The target was an SH3 domain-containing protein from Clostridiaceae, possibly a single domain of it: MKYRVVFPHIANEINFLDLKKGDRVVKGEEFIGNPVWKNWVYCISEGTLREGWIPKQLLADLGEEYYLTEDYTSKELDCSKGDILIPMNEMNGWAFCVNPEKQTRGWVPLAKLELMI

The starting antibody Fv, numbered sequentially along each chain, was: VH: QVQLVESGGGVVRPGRSLRLSCAASGFTFITYGMNWVRQAPGKGLEWVAYILVRSKKKYYRDSVKGRFTISRDDSKNTLYLQMNSLRTEDTAVYYCARRDVYRSDSNSQSYHIKVWGLGTTVTVSS VL: DIVMTQSPLSLSVTPGEPASISCRSSQSSLESNVNRRLDWYLQKPGHSPQLLIYLISNRFSGVPDRFSGSGSGTEYTLKISRVEAEDVGVYYCMQSTQRRLTFGQGTKLEIK

Here is the predicted structure of the unmutated complex.
Amino acid sequence: MKYRVVFPHIANEINFLDLKKGDRVVKGEEFIGNPVWKNWVYCISEGTLREGWIPKQLLADLGEEYYLTEDYTSKELDCSKGDILIPMNEMNGWAFCVNPEKQTRGWVPLAKLELMI
Amino acid sequence: QVQLVESGGGVVRPGRSLRLSCAASGFTFITYGMNWVRQAPGKGLEWVAYILVRSKKKYYRDSVKGRFTISRDDSKNTLYLQMNSLRTEDTAVYYCARRDVYRSDSNSQSYHIKVWGLGTTVTVSS
Amino acid sequence: DIVMTQSPLSLSVTPGEPASISCRSSQSSLESNVNRRLDWYLQKPGHSPQLLIYLISNRFSGVPDRFSGSGSGTEYTLKISRVEAEDVGVYYCMQSTQRRLTFGQGTKLEIK
Repeated sequence: MKYRVVFPHIANEINFLDLKKGDRVVKGEEFIGNPVWKNWVYCISEGTLREGWIPKQLLADLGEEYYLTEDYTSKELDCSKGDILIPMNEMNGWAFCVNPEKQTRGWVPLAKLELMI
Repeated sequence: QVQLVESGGGVVRPGRSLRLSCAASGFTFITYGMNWVRQAPGKGLEWVAYILVRSKKKYYRDSVKGRFTISRDDSKNTLYLQMNSLRTEDTAVYYCARRDVYRSDSNSQSYHIKVWGLGTTVTVSS
Repeated sequence: DIVMTQSPLSLSVTPGEPASISCRSSQSSLESNVNRRLDWYLQKPGHSPQLLIYLISNRFSGVPDRFSGSGSGTEYTLKISRVEAEDVGVYYCMQSTQRRLTFGQGTKLEIK
């Protein structure tokens, strides 16, 4: 299926996580209180010195660290109202989308998207 | 009431040691990363050290690395700074500071200090 | 490490007049997106610092709307549209890289 962008999204982070299955990350602060961010975990990649949020579903708990159960990027997609996106995955209120016109990809909040036929 | 109260400051000679404590109250201490920030007399703010939740990782400014050790006791809601081999340039008011991570409508985050302690004074002089 | 440079370092303002404080980042090659993590703090005389503006332009809870932040790239500005006596203190900009914090030198604001 396809989405149409109904509100613009401007990615705020160009220094994003880019991780492979089996990569380890340090556990960061748990976000408690705002249910919008439930099931996102703050993590730190020591090798790249980058930080970001990872869907809890993609992490296996090793006590002091997590490891990735699949490849993951925290990259967000810049998009304008009216853009047509192809969702590849949806997690925790976000969709990882491809813009076929621009050949770009990244996460977009579902709240900024509407489903097309 | 969210509060951070430092103690353990004092006057010491160069080469000596001090241990600072920071008592936290009014929030769930174990769920926050914590910082030490210092301010030399008449000078600006200077970050010193940071410790992740549950002591997972520790980070230091280069000038104190190897001499200072940040630690935490989550059962006592207390942050510590062990300061060894003190130098005159370590003279400052030391603040403990709670790390707050905010999330916008993007998948990125910001890194702020919403809660500061009252400060404790360390004077290193001969 | 990022170096944060503030100007002016001291500012004397008549009550009711505007004030503007600038902050310039050296832009470390270690983390290119650090520019978006720009905060402003106010340290009133005899007090601990307090958060004023976060993420360049967002006012912290309870901060009057006469305070505004702006900027992009390496240059950032804190503006006070009408200075009041309670605004006296030292203003610091701050950026972070990973888990480090870097403060500017501070700008002392005084009332004339």

Every structure and binding effect described here was predicted by computation, not measured.

Step 1 made heavy-chain p.Ser104Trp and p.Ser108His, and predicted affinity fell. Both enlarged small CDR-H3 residues, but neither version could be placed reliably on the target, so contacts offered no explanation. The starting design remained the template, the best design so far.

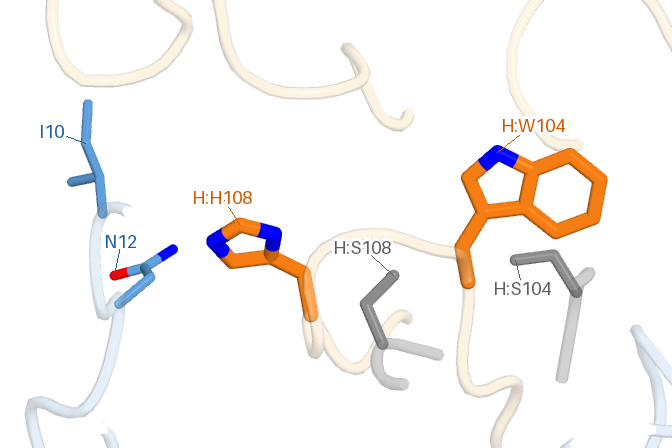
Heavy-chain p.Ser104Trp and p.Ser108His are shown with the old binder laid onto the new pose, old side chains in gray, new ones in orange, and target Ile10 and Asn12 in blue. These views use one predicted model apiece and draw its polar contacts as dashes; the discussion ignores those that don't recur across predictions.

In step 2's variant, heavy-chain p.Asp105Trp with light-chain p.Arg99Met, predicted recognition was poorer than in the template. CDR-H3 and CDR-L3 each traded a charge for a hydrophobic group, and the binding mode stayed uncertain.

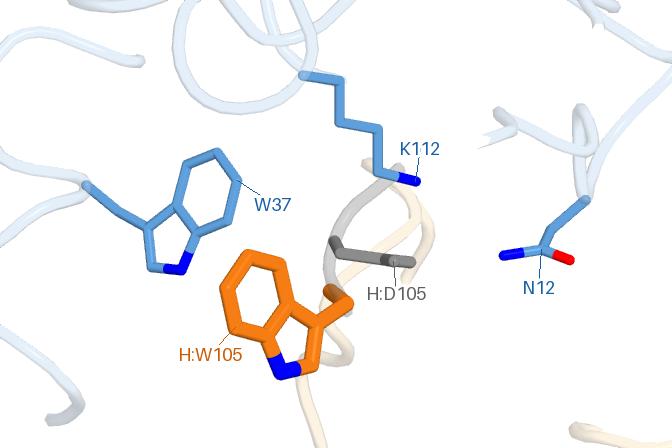
Heavy-chain p.Asp105Trp is shown with target Asn12, Trp37 and Lys112.

When step 3 introduced heavy-chain p.Tyr50Phe and p.Ser104Ile, modelled binding was essentially unchanged. Removing a CDR-H2 hydroxyl and making CDR-H3 more hydrophobic still gave no trustworthy pose.

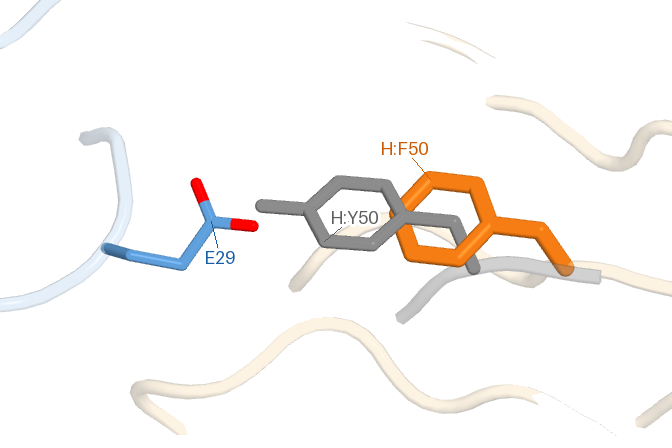
Heavy-chain p.Tyr50Phe is shown with target Glu29.

Step 4, heavy-chain p.Arg103Phe with light-chain p.Arg37His, seemed to hurt predicted binding. CDR-H3 and CDR-L1 each lost an arginine, but no contacts could be assigned.

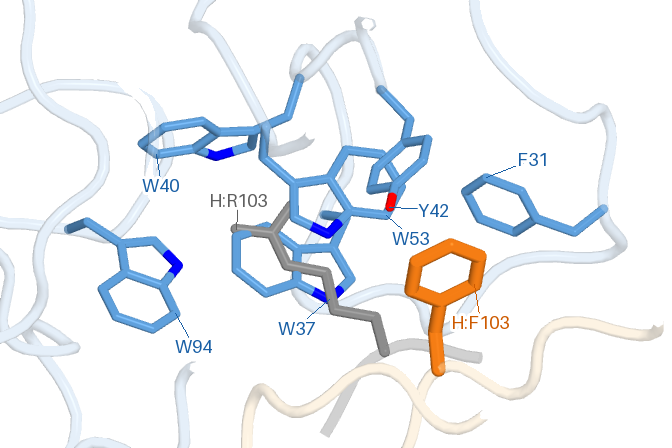
Heavy-chain p.Arg103Phe is shown with target Phe31, Trp37, Trp40, Tyr42, Trp53 and Trp94.

For step 5, heavy-chain p.Tyr32Ser, p.Gly33Met and p.Arg99Asp with light-chain p.Leu30Ile, the prediction against the template was worse. The edits spanned CDR-H1, CDR-H3 and CDR-L1 and included a charge reversal, with no reliable structure to identify a cause.

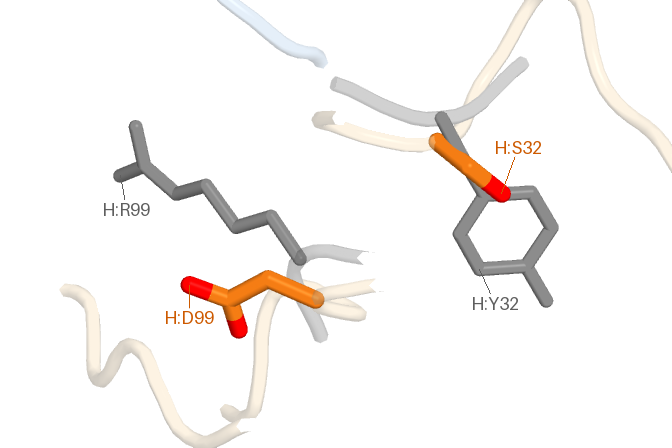
Heavy-chain p.Arg99Asp and p.Tyr32Ser are shown with the old binder laid onto the new pose and no target residue near enough to draw.

The step 6 variant, heavy-chain p.Tyr50Ala with p.Asp105Ser, was expected to bind less tightly than the template. It removed a ring from CDR-H2 and a charge from CDR-H3, and its placement also remained unresolved.

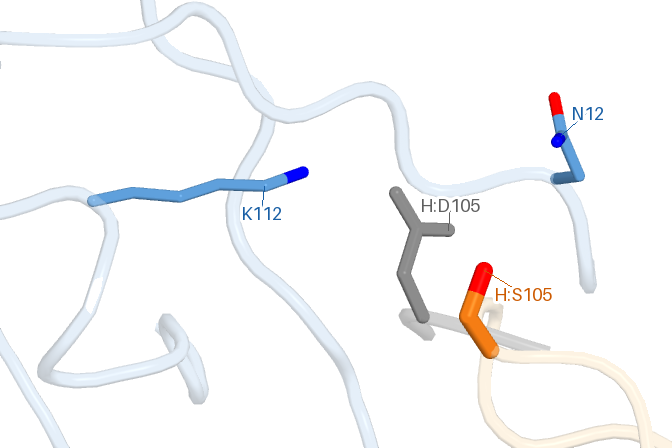
Heavy-chain p.Asp105Ser is shown with target Asn12 and Lys112.

Once the binder carried heavy-chain p.Leu52Ser, p.Lys57Met, p.Lys58Ile and p.Ser104Gly in step 7, its predicted affinity rose. A credible pose emerged. In CDR-H2, Met57 lay against target Ile44, Leu49 and Arg50, Ser52 grazed target Ile44, and Ile58 made no lasting contact. In CDR-H3, the Gly104 backbone hydrogen-bonded to target Trp37. Methionine plausibly suited the partly hydrophobic patch better than lysine, although its contribution was not isolated. All four edits entered the template.

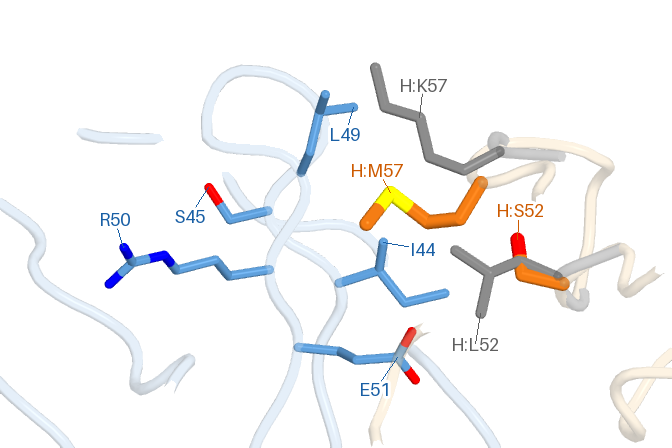
Heavy-chain p.Lys57Met and p.Leu52Ser are shown with target Ile44, Leu49 and Arg50, the old binder laid onto the new pose.

In step 8's variant, heavy-chain p.Arg54Lys with p.Lys56Leu, predicted recognition was greatly improved. In CDR-H2, Arg54 had rested on target Val26 and Glu64, whereas Lys54 kept the valine contact and formed a salt bridge with target Glu65. Heavy-chain Leu56 also stayed on target Val26 but gave up the lysine's salt bridge to target Glu46. Elsewhere, heavy-chain Thr31 gained a backbone-to-backbone hydrogen bond with target Glu29. A nonpolar side chain beside the valine may have been worth more than the lost charge pair. Both edits were carried forward.

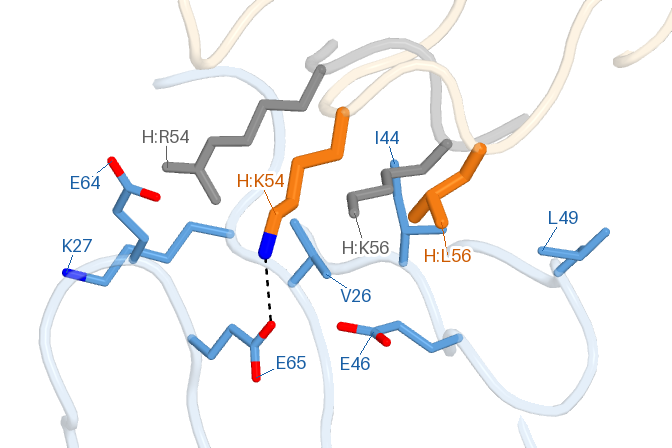
Heavy-chain p.Arg54Lys and p.Lys56Leu are shown with target Val26, Glu46, Glu64 and Glu65.

When step 9 introduced heavy-chain p.Thr28Arg, p.Gly104Tyr and p.Tyr111Leu with light-chain p.Arg37Lys, modelled binding weakened. In CDR-H1, where threonine had made no stable contact, Arg28 paired with target Glu30 but approached the like charge of target Lys27. The two CDR-H3 positions made only glancing contacts before and after. Light-chain Lys37 lost the arginine's salt bridge to target Glu13, perhaps through shorter reach.

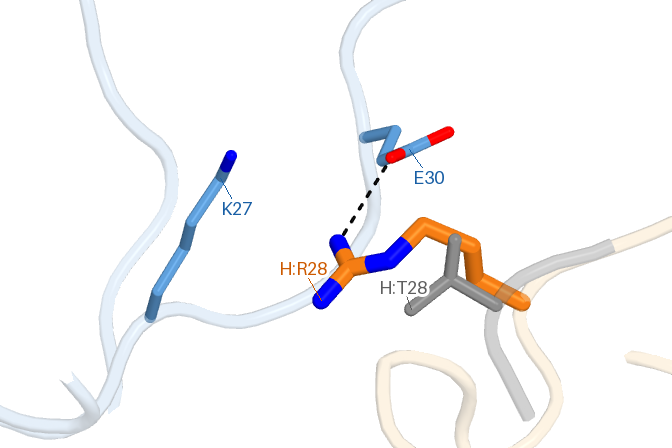
Heavy-chain p.Thr28Arg is shown with target Lys27 and Glu30.

Step 10, heavy-chain p.Arg103Gly with light-chain p.Asn33Phe, seemed to hurt predicted binding severely. Heavy-chain Arg103 had lain against target Trp37, Trp40 and Trp53, whereas glycine only brushed Trp37 and Trp53. In CDR-L1, position 33 shifted from target Asn12 to Ile14. Arginine's long chain and flat cationic tip suit aromatic rings, so vacating the tryptophan cluster was a likely cost.

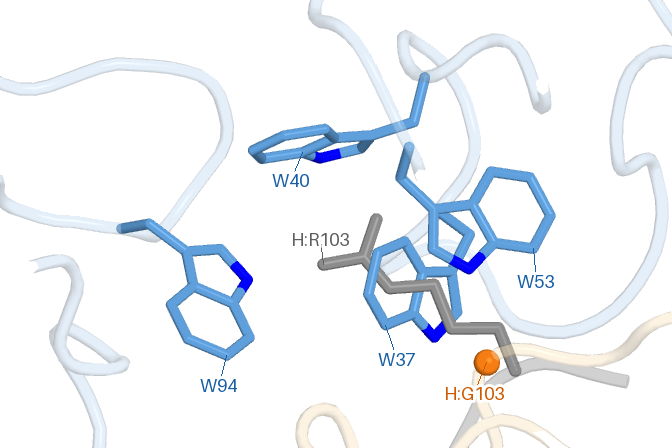
Heavy-chain p.Arg103Gly is shown with target Trp37, Trp40, Trp53 and Trp94.

For step 11, heavy-chain p.Arg103Pro with p.Asp105Glu, the prediction was about equivalent to the template's. Proline kept contact with target Trp37 and Trp53 and exchanged Trp40 for Phe31, suggesting that its ring supplied packing that glycine could not. Glutamate formed a salt bridge with target Lys112, which the shorter aspartate had scarcely reached. Neither edit was kept.

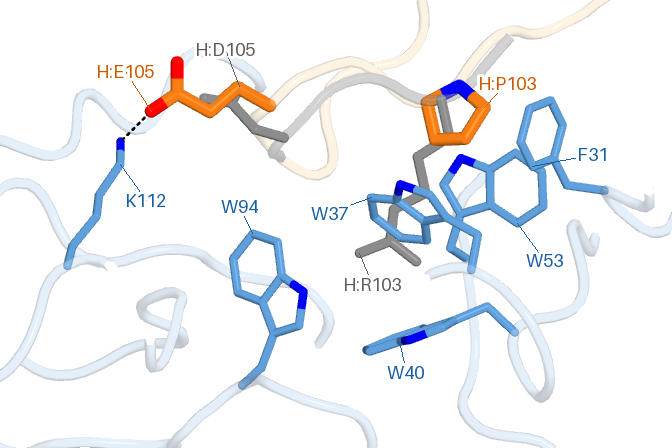
Heavy-chain p.Arg103Pro and p.Asp105Glu are shown with target Phe31, Trp37, Trp53 and Lys112.

The step 12 variant, heavy-chain p.Ser106Leu with light-chain p.Asn33Arg, was expected to bind about as tightly as the template. Where serine had skimmed the surface, leucine nestled against target residues including Trp37, Trp40, Trp94 and Trp107, and the new arginine paired with target Asp78. However, heavy-chain Asp100 and Asp105 came near target Glu29 and Glu76, respectively, and heavy-chain Arg103 and Gln109 lost some packing. These costs may have cancelled the gains, and the template stayed unchanged.

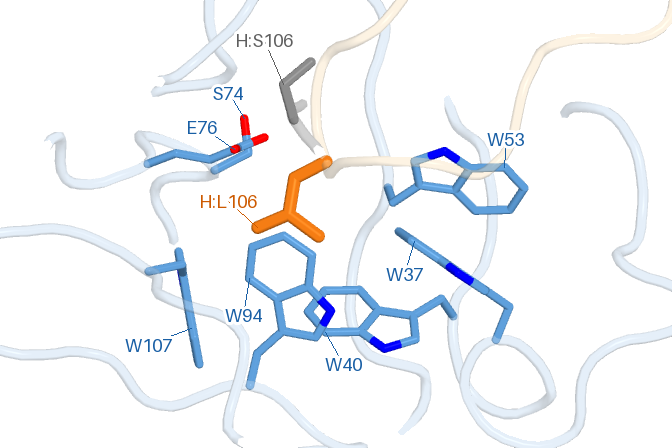
Heavy-chain p.Ser106Leu is shown with target Trp37, Trp40, Glu76, Trp94 and Trp107, the old binder laid onto the new pose.

With heavy-chain p.Ser108Asp and p.Gln109Ile in step 13, predicted affinity fell. In CDR-H3, position 108 lost its backbone hydrogen bond to target Trp53. Glutamine had touched target Glu13, Tyr42, Glu51 and Gly52 and hydrogen-bonded to the Glu51 backbone. Isoleucine, whose side chain cannot make that bond, kept only the packing against Glu51.

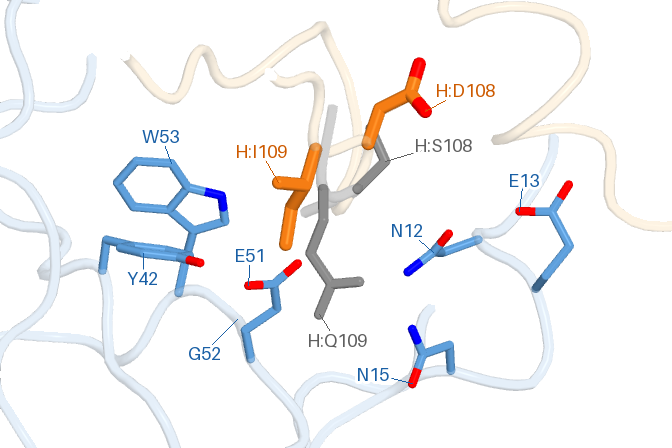
Heavy-chain p.Ser108Asp and p.Gln109Ile are shown with target Glu13, Tyr42, Glu51, Gly52 and Trp53.

In step 14's variant, heavy-chain p.Leu56Lys with p.Arg103Pro, predicted recognition was far poorer than in the template. Lysine regained its salt bridge with target Glu46 but left target Val26, while proline made the same contacts as in step 11. Together with step 8, this pointed to a preference for leucine at heavy-chain position 56, although step 11's glutamate could have masked a cost of proline.

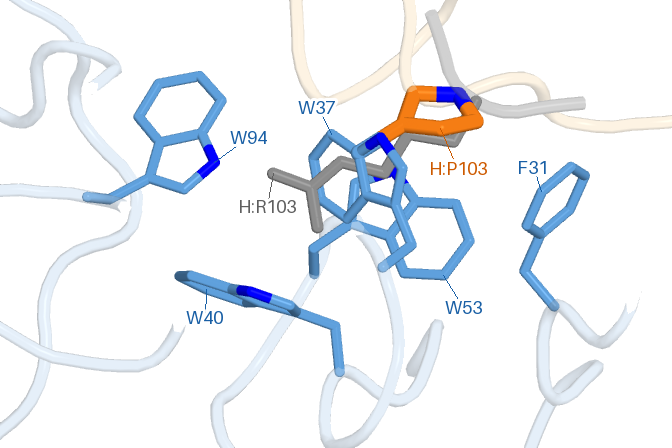
Heavy-chain p.Arg103Pro is shown with target Phe31, Trp37, Trp40, Trp53 and Trp94.

When step 15 introduced heavy-chain p.Val53Leu and p.Asp100Thr, modelled binding improved. In CDR-H2, the larger leucine kept valine's contacts with target Val26 and Ile44. In CDR-H3, an aspartate without a steady partner became a neutral threonine lightly touching target Glu29, possibly easing repulsion. Light-chain Asn35 and Gln98 gained hydrogen bonds to target Glu13, while heavy-chain Gln109 lost its bond to target Glu51. Both edits joined the template, their separate effects unknown.

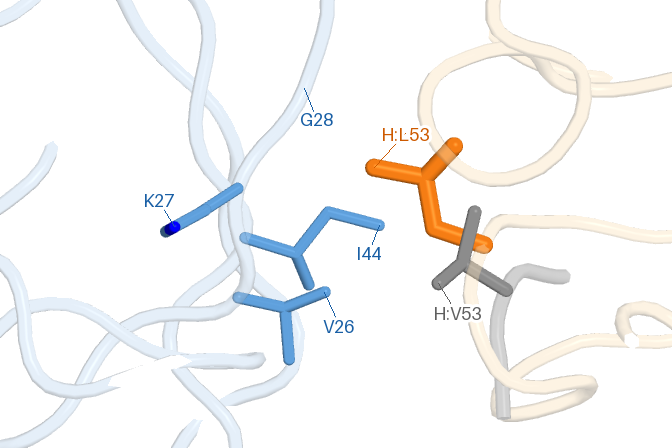
Heavy-chain p.Val53Leu is shown with target Val26, Lys27, Gly28 and Ile44.

Step 16, heavy-chain p.Arg99Lys with p.Arg103Pro, seemed to hurt predicted binding. Lysine preserved the salt bridge to target Glu51. In this template, however, heavy-chain Arg103 also reached target Trp94 and paired with target Glu76, and proline lost both contacts along with target Trp40. The backbone bond between heavy-chain Thr31 and target Glu29 disappeared too. Proline may have had more to replace here than in step 11.

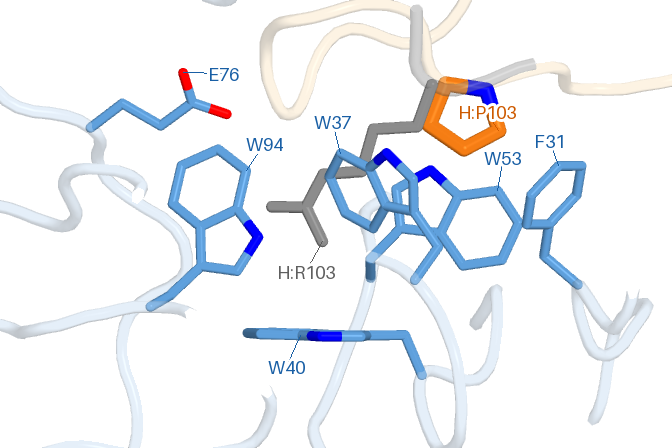
Heavy-chain p.Arg103Pro is shown with target Phe31, Trp37, Trp40, Trp53, Glu76 and Trp94.

For step 17, heavy-chain p.Leu56Trp with light-chain p.Asn35Gln, the prediction against the template was far worse. Leucine had by now settled against target Ile44 and Glu46, and tryptophan added target Val26 and Leu49. In CDR-L1, glutamine lost asparagine's hydrogen bonds to target Asn12 and Glu13, and light-chain Arg37 and Gln98 also lost their bonds to that glutamate. The broken polar network probably mattered, but either edit could have disturbed it.

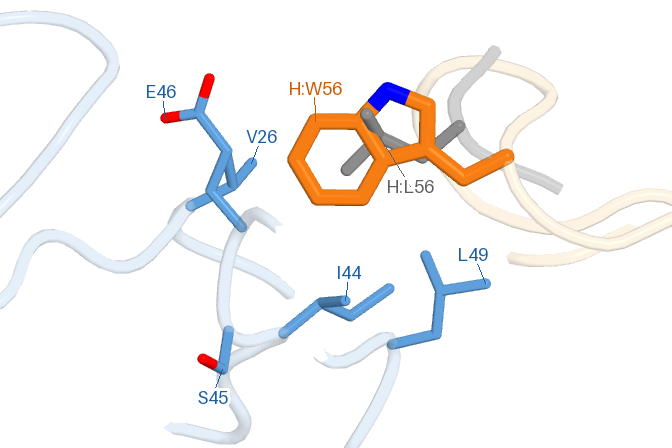
Heavy-chain p.Leu56Trp is shown with target Val26, Ile44, Glu46 and Leu49.

The best design overall was the template from step 15: VH: QVQLVESGGGVVRPGRSLRLSCAASGFTFITYGMNWVRQAPGKGLEWVAYISLKSLMIYYRDSVKGRFTISRDDSKNTLYLQMNSLRTEDTAVYYCARRTVYRGDSNSQSYHIKVWGLGTTVTVSS VL: DIVMTQSPLSLSVTPGEPASISCRSSQSSLESNVNRRLDWYLQKPGHSPQLLIYLISNRFSGVPDRFSGSGSGTEYTLKISRVEAEDVGVYYCMQSTQRRLTFGQGTKLEIK

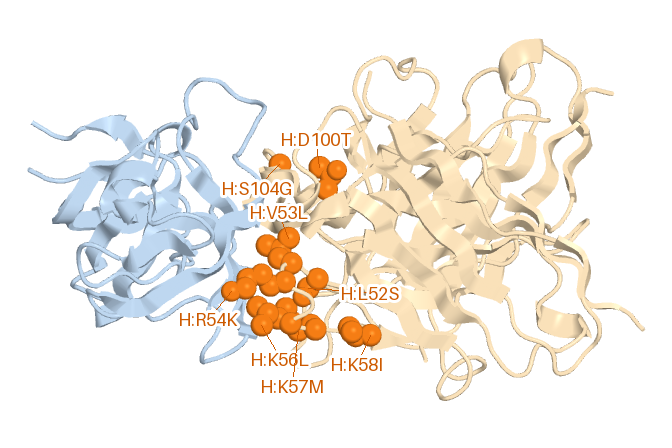
The final complex is shown with the target in pale blue, the binder in pale orange and side chains that differ from the start as orange spheres.

This design carried heavy-chain p.Leu52Ser, p.Val53Leu, p.Arg54Lys, p.Lys56Leu, p.Lys57Met, p.Lys58Ile, p.Asp100Thr and p.Ser104Gly. It was predicted to bind far better than the start, with moderate confidence in its interface. Because edits always came in groups, preferences at single positions remained inferences.

The predictions favored medium-sized hydrophobic side chains, heavy-chain Leu53, Leu56 and Met57, over the target patch of Val26, Ile44 and Leu49. They favored heavy-chain Arg103 in the target's aromatic cluster beside Glu76, and Arg99 of both binder chains against target Glu51. Near target Glu29, they favored a neutral heavy-chain position 100 and backbone bonds from heavy-chain Thr31 and Val101. Around target Glu13, they favored the hydrogen-bond donors of light-chain Asn35, Arg37 and Gln98. They disfavored designs with glycine at heavy-chain position 103, lysine or tryptophan at heavy-chain position 56, or broken light-chain bonds to target Glu13, even when those designs gained contacts elsewhere.